The target is an acylphosphatase from Bacillota, with the sequence MVLRYHMLVSGLVQGVGFRYFVWQNALRLHLTGWVKNLDSGDVELEAEGPADQLDTFIKQVEKGSRFSRVEFVKVDAIEPTHSHSFEILN
The binder is a nanobody, numbered straight along its chain, and it starts as QVQLQESGGGSVQAGGSLRLSCVASGSNVSIDVADWYRQAPGKQRELVAGIAGNGLTDYGDFVKGRFTISRDNAKNTVYLQMDSLKPEDTAVYYCAALIGTGRIPLGEYWGHGTQVTVSS

Folding the sequences together gives this model.
């Protein structure tokens, strides 16, 4: 079953290689979607794929990259878009 | 094309100092997270120091305050100031960095290494 999540990640998550970390994990798990920095200091992303791969992905996002400190992750289910790649948008 | 190039290695007596430089070259490139690693013959490569785009740093336990990583974003350069050098610091030192264009990461890149030799 293919699901799609919108995620908002708060904490020390910009300027620390976090979007690249998200991108690498998405590719490893064969997920599609995108990730970008927001002017608020948060990171916003969408990820689409099998439910079990998405569950693993969310845990990796919560753990964060070496210099990051993830304080909160808001996850909302959204309609799948049938995307074919995972991109870093900004 | 993106390249990382280390410089500043060489031979020094124990207790001496060296400053390593790592320059990222390419059109409109920037350094995000950058690290210095080292590898002595017969040993595994180990983290010496790392620096994030926001200036946060970390160091391998063996550094014990002797080395300082820093960066100059205008020059796309990362530095490793190495003070109080010991013979056990003898190794090839490698720069590794996450390189991007504007705000978009391109990937991880590695330099070819620079030899540091510390004699007693």
């Amino acid at each position: 079953m293919v699901l799609r999540y919108h995620m908002l990640v708060s904490g020390l998550v910009q300027g620390v290689g976090f979007r690249y970390f998200v991108w690498q994990n998405a590719l490893r798990l064969h997920l599609t979607g995108w990730v970008k920095n927001l002017d608020s200091g948060d990171v916003e992303l969408e990820a689409e794929g099998p439910a079990d791969q998405l569950d693993t992905f969310i845990k990796q996002v919560e753990k964060g990259s070496r210099f990051s400190r993830v304080e909160f992750v808001k996850v909302d289910a959204i309609e799948p878009t049938h995307s074919h790649s995972f991109e870093i948008l900004n | 094309q993106v390249q990382l190039q280390e410089s500043g290695g060489g031979s020094v007596q124990a207790g001496g100092s060296l400053r390593l430089s790592c320059v990222a070259s390419g059109s409109n490139v920037s350094i995000d997270v950058a690290d210095w690693y080292r590898q002595a013959p017969g040993k595994q490569r180990e983290l010496v120091a790392g620096i994030a785009g926001n200036g946060l740093t970390d160091y391998g336990d063996f550094v014990k305050g002797r080395f300082t990583i820093s960066r100059d974003n205008a020059k796309n350069t990362v530095y490793l100031q190495m003070d109080s050098l010991k013979p056990e610091d003898t190794a090839v030192y490698y720069c590794a960095a996450l390189i991007g264009t504007g705000r978009i990461p391109l990937g991880e890149y590695w330099g070819h290494g620079t030899q540091v030799t510390v004699s007693s």
Every structure here, and every change in binding, is computed rather than measured.

What happens if a large aromatic ring goes where the binder has no side chain at all? Trial 1 makes Gly50Trp + Glu108Leu. Gly50, in the second loop, only grazes the target's Arg66 and Phe67, while Glu108, in the third loop, lies against the target's Tyr20.

Result: the pair is predicted to be severely harmful, and the starting design remains the current lead. The model finds no settled placement for the variant, so there are no new contacts to read. Tryptophan's bulk may crowd the surface near Phe67, though the trial cannot separate the two mutations.

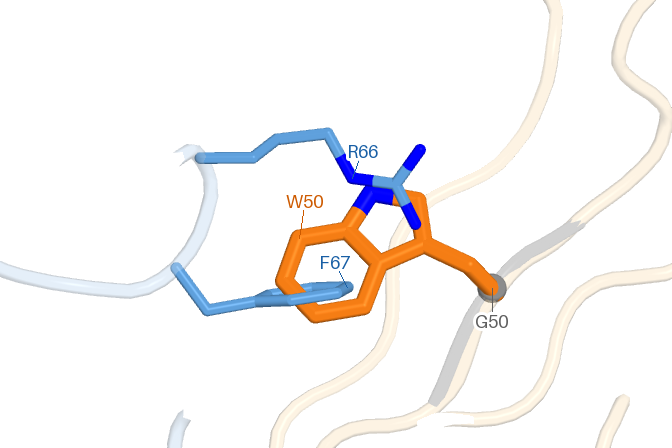
Gly50Trp, with the old side chain gray, the new one orange and the target's Arg66 and Phe67 blue, the variant being laid onto the earlier design's pose. The close-ups each come from a single predicted structure, whose polar contacts are dashed; the text goes by what most predictions agree on, which may be fewer bonds.

Would a smaller step at position 50 fare differently alongside changes elsewhere? Trial 2 makes Gly50Ala + Asp58Pro + Pro105Lys + Gly107Gln. Asp58 forms a salt bridge with the target's Arg66 and touches Phe67. Pro105 rests on Tyr20 and Ile88, and Gly107 makes slight contact with Tyr20.

Result: this variant is far less likely to bind, by the model, and the lead is unchanged. Again the binder has no reliable position. One likely factor is that proline carries no charge, so it cannot replace Asp58 as a partner for Arg66.

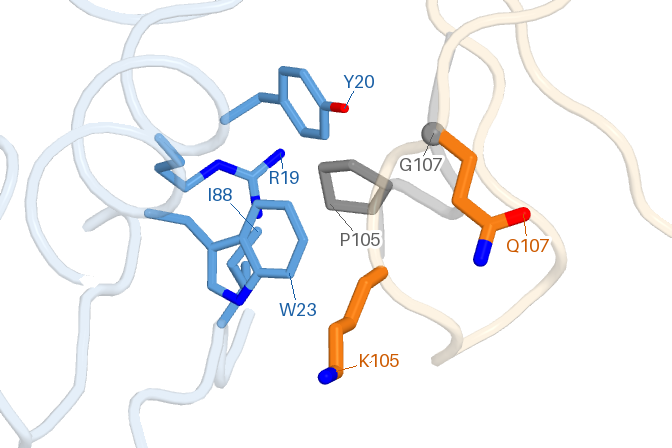
Pro105Lys and Gly107Gln, shown near the target's Arg19, Tyr20, Trp23 and Ile88, with the variant laid onto the earlier design's pose.

Can a longer, polar side chain replace a small one facing a greasy patch? Trial 3 makes Ala52Gln + Arg103His + Gly107Phe. Ala52, in the second loop, sits against the target's Val16 and Phe67. Arg103 bonds to Arg19 through its own backbone and leans on Asn90, and Gly107 lightly meets Tyr20.

Result: the combination is predicted to destabilize the complex badly, so the lead stays. No dependable new interface emerges. Glutamine is larger and more polar than alanine, which may suit Val16 and Phe67 poorly.

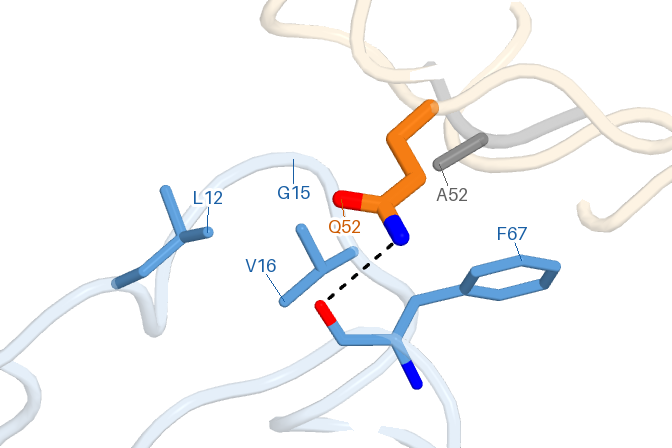
Ala52Gln, shown beside the target's Leu12, Gly15, Val16 and Phe67.

Does the second loop tolerate two added side chains at once? Trial 4 makes Gly50Gln + Gly53Leu. Gly50 skims Arg66 and Phe67, and Gly53 shares a backbone-to-backbone hydrogen bond with the target's Gly15.

Result: a much weaker binder is expected, and the lead holds. The modelled position is too uncertain to show what either new residue touches. Both mutations add bulk where there was none, and that may disturb the close approach to the target.

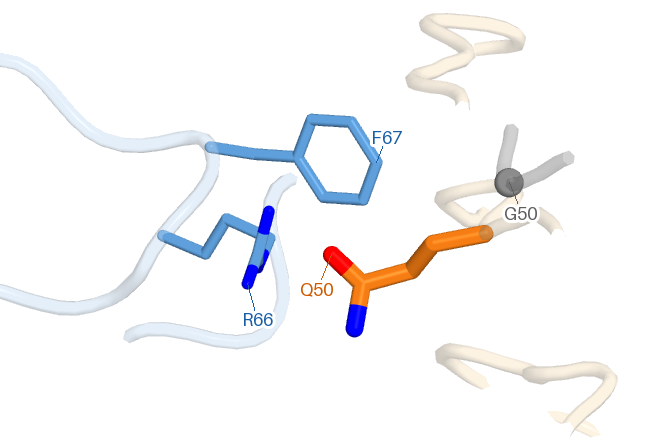
Gly50Gln, shown beside the target's Arg66 and Phe67.

What if the third loop gains a polar side chain at one point and loses a greasy one at another? Trial 5 makes Gly100Gln + Ile104Gly. Gly100 has no lasting contact with the target, while Ile104 brushes Ile88, Leu89 and Asn90.

Result: the pair is predicted to be helpful, and both mutations pass into the current lead. Gln100 now lightly meets Arg19, and Gly104 still grazes Arg19 and Asn90, although Arg103 loses its backbone bond to Arg19. These modest contacts do not really explain the gain; a more flexible loop is one possibility.

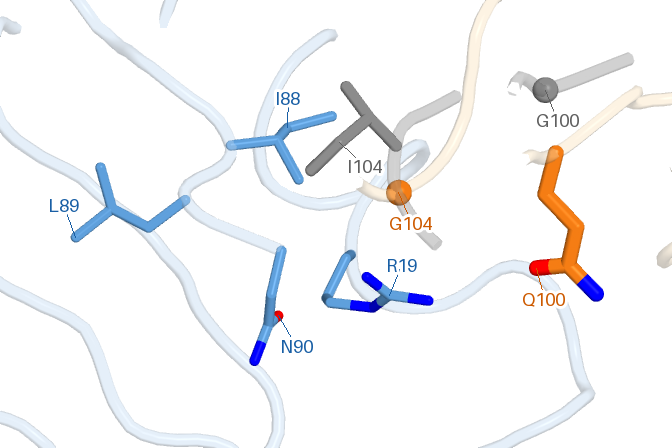
Ile104Gly and Gly100Gln, shown near the target's Arg19, Ile88, Leu89 and Asn90.

Can histidine do the work of an acid in the first loop? Trial 6 makes Asp32His + Ile51Val + Leu56Ala. The side chain of Asp32 bonds to the backbone of the target's Gly17. Ile51 slightly touches Phe67, and Leu56 lightly meets Leu12 and Phe67.

Result: the variant is less likely to bind, by the model, and is not kept. His32 has only light contact with Gly15 and Arg19, Val51 still grazes Phe67, and Ala56 rests on Phe67. Gly53 loses its bond to Gly15, and Pro105 its contact with Ile88. The missing bond from position 32 to Gly17 may contribute.

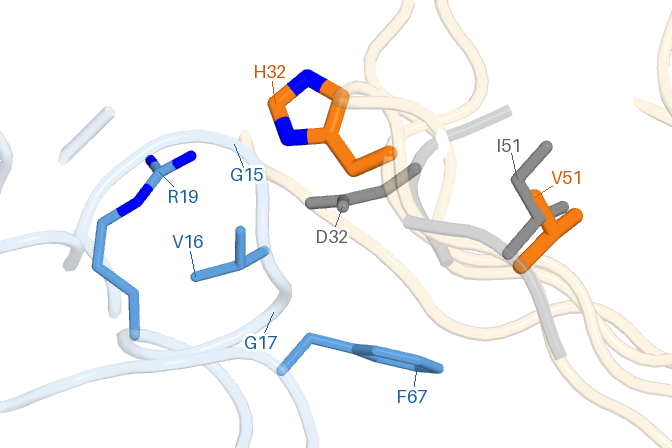
Asp32His and Ile51Val, shown near the target's Gly15, Val16, Gly17, Arg19 and Phe67.

Could several small substitutions together sharpen the fit? Trial 7 makes Gly50Ala + Ile51Thr + Arg103Ser + Glu108Pro. Gly50 and Ile51 only skim the target, Arg103 lightly touches Leu89 and Asn90, and Glu108 lies on Tyr20.

Result: the set is predicted to be harmful, leaving the lead as it was. Ala50 rests on Phe67, Thr51 touches it slightly, Ser103 grazes Ile88, and Pro108 has a thinner contact with Tyr20. Gln100 gains a bond to Arg19 and Gly107 a backbone bond to Tyr20, but Asp32 loses Gly17 and Asp58 loses its salt bridge. Losing that charge pairing probably costs more than the new contacts return.

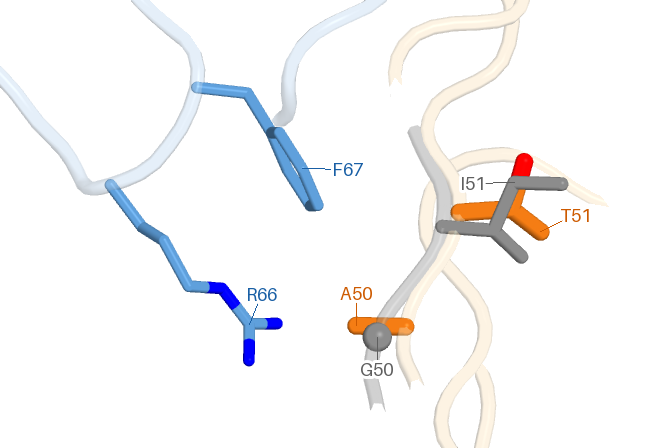
Gly50Ala and Ile51Thr, shown beside the target's Arg66 and Phe67.

Is an aromatic ring a fair exchange for a negative charge opposite arginine? Trial 8 makes Gly50Ser + Asp58Tyr. Asp58 holds Arg66 by a salt bridge and touches Phe67; Gly50 skims both.

Result: the complex is predicted to be strongly destabilized, and the lead survives. Ser50 gains a hydrogen bond to Arg66 and rests on Phe67, and Tyr58 also keeps to Phe67. Tyrosine, however, is neutral and cannot form the salt bridge, a likely part of the loss.

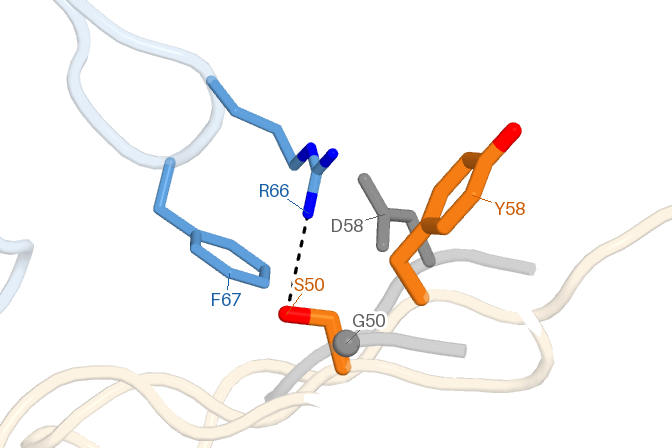
Asp58Tyr and Gly50Ser, shown beside the target's Arg66 and Phe67.

What if the acid at position 58 is kept but lengthened, while its surroundings change? Trial 9 makes Gly50Lys + Gly53Tyr + Asp58Glu + Leu98Ala. Besides the contacts already described at 50, 53 and 58, Leu98 in the third loop sits against Tyr20.

Result: a far weaker binder is expected, and none of the four is kept. The model cannot place the variant with confidence. Lysine near the target's Arg66 would set two positive charges close together, a plausible but unproven reason.

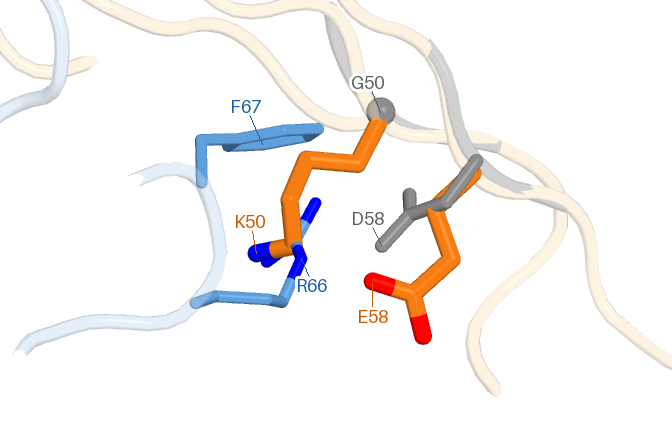
Gly50Lys and Asp58Glu, shown near the target's Arg66 and Phe67, with the variant laid onto the earlier design's pose.

Will more greasy bulk in the second loop improve the grip? Trial 10 makes Ala52Val + Leu56Phe. Ala52 covers Val16 and Phe67, and Leu56 lightly touches Leu12 and Phe67.

Result: the pair is predicted to be very harmful, and the lead stands. Val52 keeps both of its contacts and Phe56 rests on Leu12, but the bonds to Gly17 and Gly15 from Asp32 and Gly53 vanish, as does Glu108's contact with Tyr20. The added size may push the binder out of its better position.

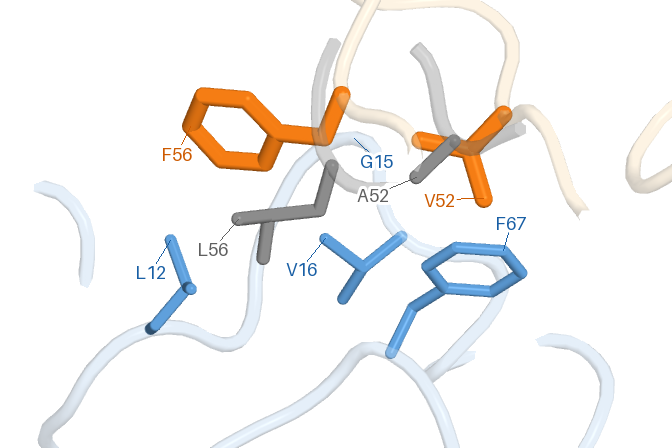
Ala52Val and Leu56Phe, shown near the target's Leu12, Gly15, Val16 and Phe67.

How much does one leucine in the third loop matter? Trial 11 makes Ile51Met + Leu98Gly. Leu98 lies against Tyr20, and Ile51 only grazes Phe67.

Result: the variant is much less likely to bind, by the model, so the lead is retained. Met51 touches Phe67 as lightly as before, while Gly98 has no lasting contact. Losing leucine's greasy surface beside Tyr20 is a reasonable suspect.

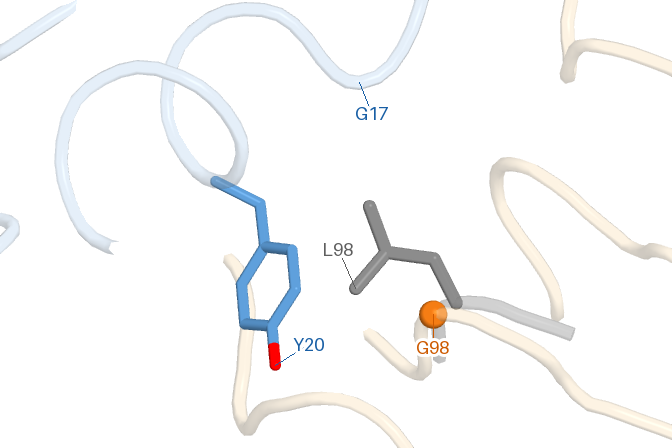
Leu98Gly, shown beside the target's Gly17 and Tyr20.

Can small polar changes and a greasy one work together? Trial 12 makes Asp32Asn + Gly53Ser + Asp58Glu + Glu108Leu. Asp32 bonds to Gly17's backbone, Gly53 to Gly15 backbone-to-backbone, Asp58 to Arg66 by a salt bridge, and Glu108 rests on Tyr20.

Result: the group is predicted to stabilize the complex, and all four mutations join the current lead. Asn32 keeps its bond and adds contact with Gly15. Ser53 keeps the backbone bond while its side chain also bonds to Gly15's backbone. Glu58 retains the salt bridge, Leu108 stays on Tyr20, and Gln100 gains a bond to Arg19. The extra polar contacts probably help, but no single mutation can claim the gain.

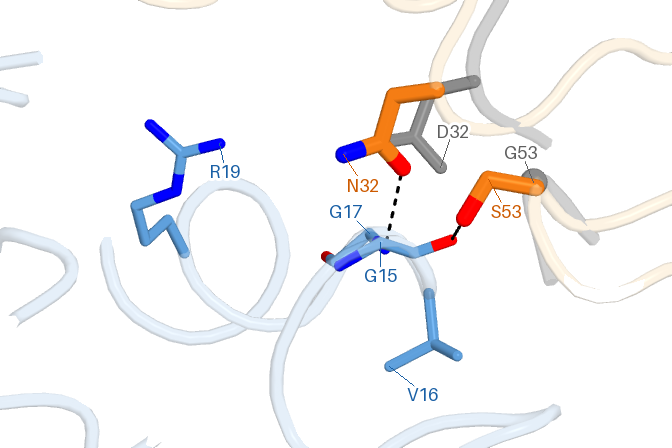
Asp32Asn and Gly53Ser, shown near the target's Gly15, Val16, Gly17 and Arg19.

Might a negative charge at position 50 attract the target's arginine? Trial 13 makes Gly50Glu + Leu56Met. Gly50 skims Arg66 and Phe67, and Leu56 now rests on Phe67.

Result: a much weaker binder is expected, and the lead is unchanged. There is no trustworthy placement to show new contacts. Charge alone would suggest attraction to Arg66, so crowding at position 50 is a more likely explanation, though still a guess.

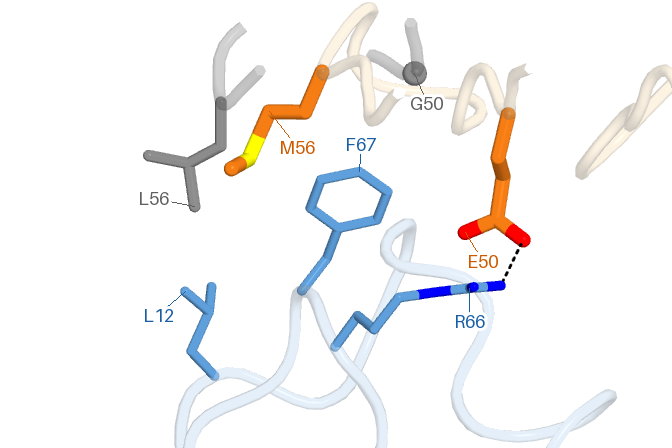
Gly50Glu and Leu56Met, shown near the target's Leu12, Arg66 and Phe67.

Can the core of the contact be rebuilt in one step? Trial 14 makes Val33His + Gly50Phe + Ala52Ser + Ser53Thr. Val33, in the first loop, and Ala52 both cover Val16 and Phe67. Ser53 bonds to Gly15 through backbone and side chain alike.

Result: the set is predicted to be severely harmful, and nothing is carried forward. The variant's position is unresolved. Histidine and serine are more polar than the residues they replace, which may weaken the greasy contact with Val16 and Phe67.

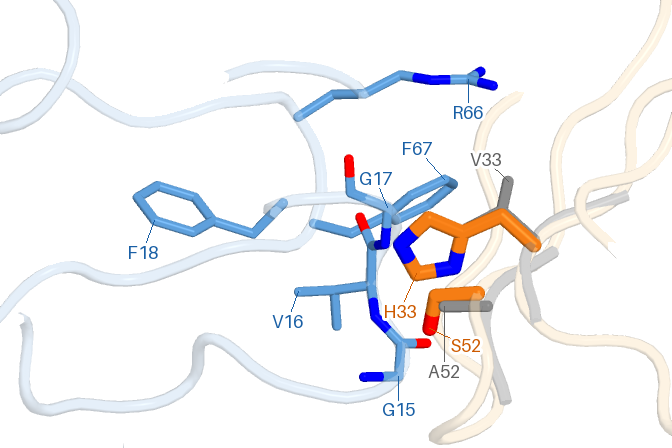
Val33His and Ala52Ser, shown near the target's Gly15, Val16, Gly17, Phe18, Arg66 and Phe67, with the variant laid onto the earlier design's pose.

Can residues that hardly meet the target still matter? Trial 15 makes Val29Ile + Gly102Pro + Gly104Ile. Val29 and Gly102 have no lasting contact, and Gly104 merely grazes Asn90.

Result: the trio is predicted to be helpful and enters the current lead, bringing isoleucine back at position 104. None of the three new side chains holds a steady contact. Instead, Gln100's side chain gains a bond to Asn90's backbone, and Leu106 settles on Ile88. Proline stiffens a chain, so a better-held third loop is a possible, indirect reason.

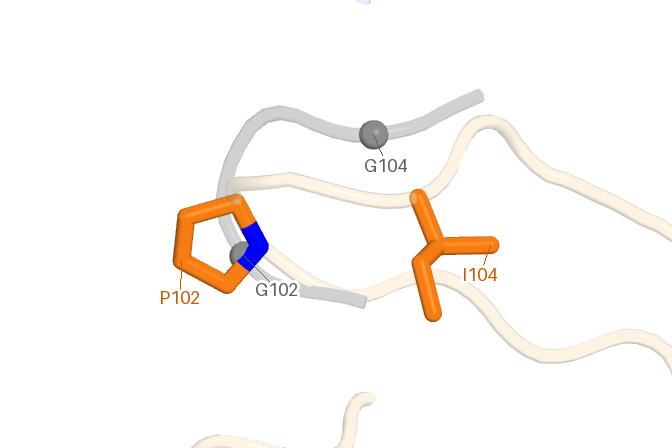
Gly104Ile and Gly102Pro, with the old binder laid onto the new pose and no target residue close enough to be drawn.

Does the third loop need its leucines, or just something of similar size? Trial 16 makes Thr57Val + Leu98Pro + Leu106His + Leu108Phe. Thr57 grazes Phe67, Leu98 and Leu108 sit on Tyr20, and Leu106 covers Arg19 and Ile88.

Result: the complex is predicted to be greatly destabilized, and the lead stays. Val57, Pro98 and Phe108 keep their old contacts, while His106 moves to Tyr20 and Trp23. Pro105 gains Ile88, but Asn32 loses its bond to Gly17 and Ser53 its close contact with Gly15. Histidine's greater polarity may suit Ile88 less well than leucine.

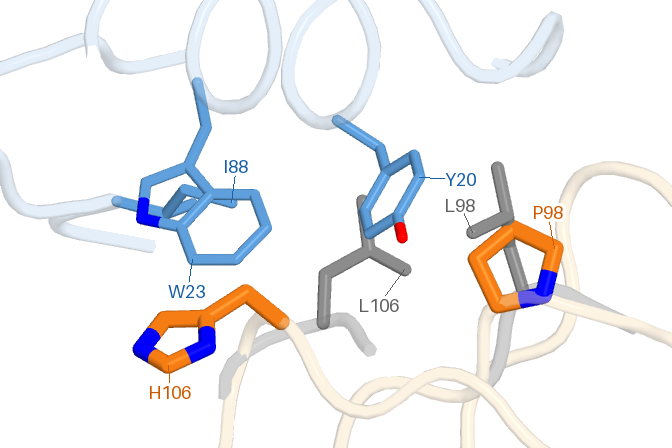
Leu106His and Leu98Pro, shown near the target's Tyr20, Trp23 and Ile88, with the old binder laid onto the new pose.

Can greasy or aromatic additions replace a precise polar contact? Trial 17 makes Val33Pro + Ser53Tyr + Asn54Ile + Leu108Tyr. Val33 covers Val16 and Phe67, Ser53 bonds twice to Gly15, Asn54 lightly touches Leu12, Gly15 and Val16, and Leu108 rests on Tyr20.

Result: this design is far less likely to bind, by the model, and is set aside. Ile54 gains firmer contact with Leu12 and Val16, but Pro33 keeps only Phe67, Tyr53 only the backbone bond, and Tyr108 a faint touch on Tyr20. Gln100 also loses Arg19. Tyrosine's size may prevent it from fitting at position 53 as serine does.

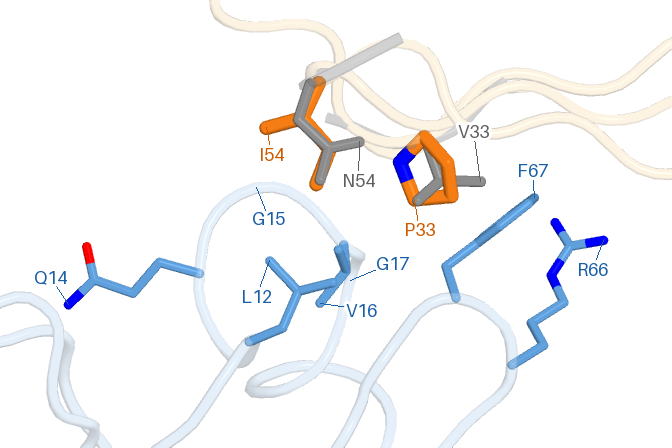
Val33Pro and Asn54Ile, shown near the target's Leu12, Gln14, Gly15, Val16, Gly17, Arg66 and Phe67.

Is a new salt bridge worth giving up a leucine? Trial 18 makes Ile51Asn + Pro105Trp + Leu106Glu. Ile51 grazes Phe67, Pro105 has no steady contact, and Leu106 covers Arg19 and Ile88.

Result: despite its promising look, the set is predicted to be very harmful, and the lead holds. Glu106 pairs with Arg19 and bonds to Tyr20's backbone, Trp105 covers Ile88, Leu89 and Asn90, and Asn51 still grazes Phe67. Ser53 loses close contact with Gly15, and Gln100 its bond to Asn90. These contacts do not explain so large a loss.

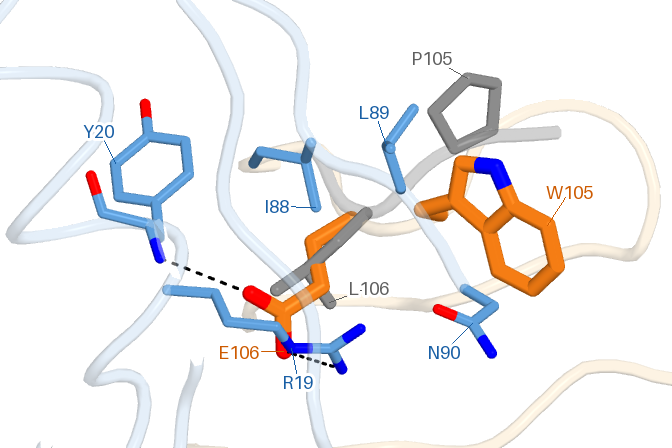
Leu106Glu and Pro105Trp, shown near the target's Arg19, Tyr20, Ile88, Leu89 and Asn90.

Can broader side chains improve on a well-settled interface? Trial 19 makes Asn32His + Ser53Leu + Leu56Met + Leu106Tyr. Asn32 and Ser53 bond to the backbones of Gly17 and Gly15, Leu56 rests on Phe67, and Leu106 covers Arg19 and Ile88.

Result: a weaker binder is expected, and the lead is kept. Tyr106 adds Tyr20 to its contacts and Met56 stays on Phe67. His32 keeps Gly15 but loses the bond to Gly17, and Leu53 keeps only its backbone bond and close contact with Gly15. Leucine cannot make serine's side-chain hydrogen bond, a likely part of the cost.

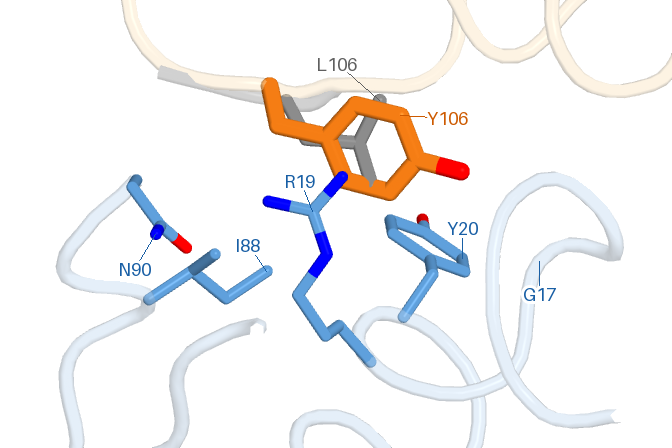
Leu106Tyr, shown near the target's Gly17, Arg19, Tyr20, Ile88 and Asn90.

The best design overall is therefore the lead formed in trial 15, which is predicted to be a far stronger binder than the starting design. Its sequence is QVQLQESGGGSVQAGGSLRLSCVASGSNISINVADWYRQAPGKQRELVAGIASNGLTEYGDFVKGRFTISRDNAKNTVYLQMDSLKPEDTAVYYCAALIQTPRIPLGLYWGHGTQVTVSS

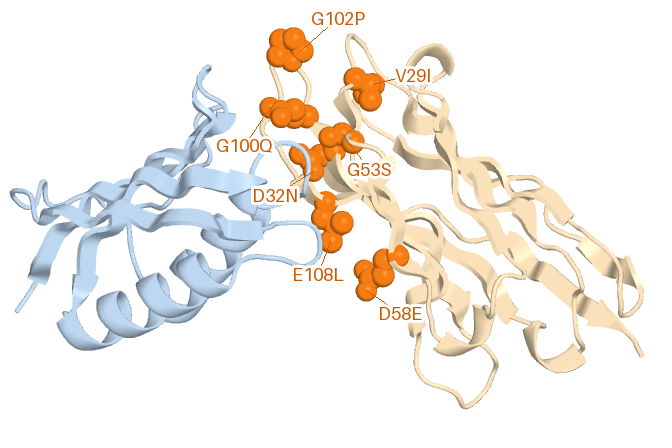
The whole final complex, with the target pale blue, the binder pale orange and the side chains that differ from the start shown as orange spheres.

What does this target want from a binder? The predictions favor a compact, greasy center: Val33 and Ala52 against the target's Val16 and Phe67, with Leu56 on Phe67. Around it they favor an acid at position 58 to pair with Arg66, asparagine at 32 to bond with Gly17, and serine at 53 to bond with Gly15. In the third loop, Leu98 and Leu108 suit Tyr20, Leu106 suits Arg19 and Ile88, and Gln100 adds polar contacts to Arg19 and Asn90.

The clearest warning is at position 50, where every replacement for glycine, small or large, charged or neutral, appears in a losing set. Larger residues at 53, histidine at 32 and any tested substitute for Leu98 or Leu106 also look unwise. Since mutations always came in groups, these are leanings rather than isolated effects. New contacts alone are a poor guide: the predictions favor additions that leave the existing bonds and greasy center intact.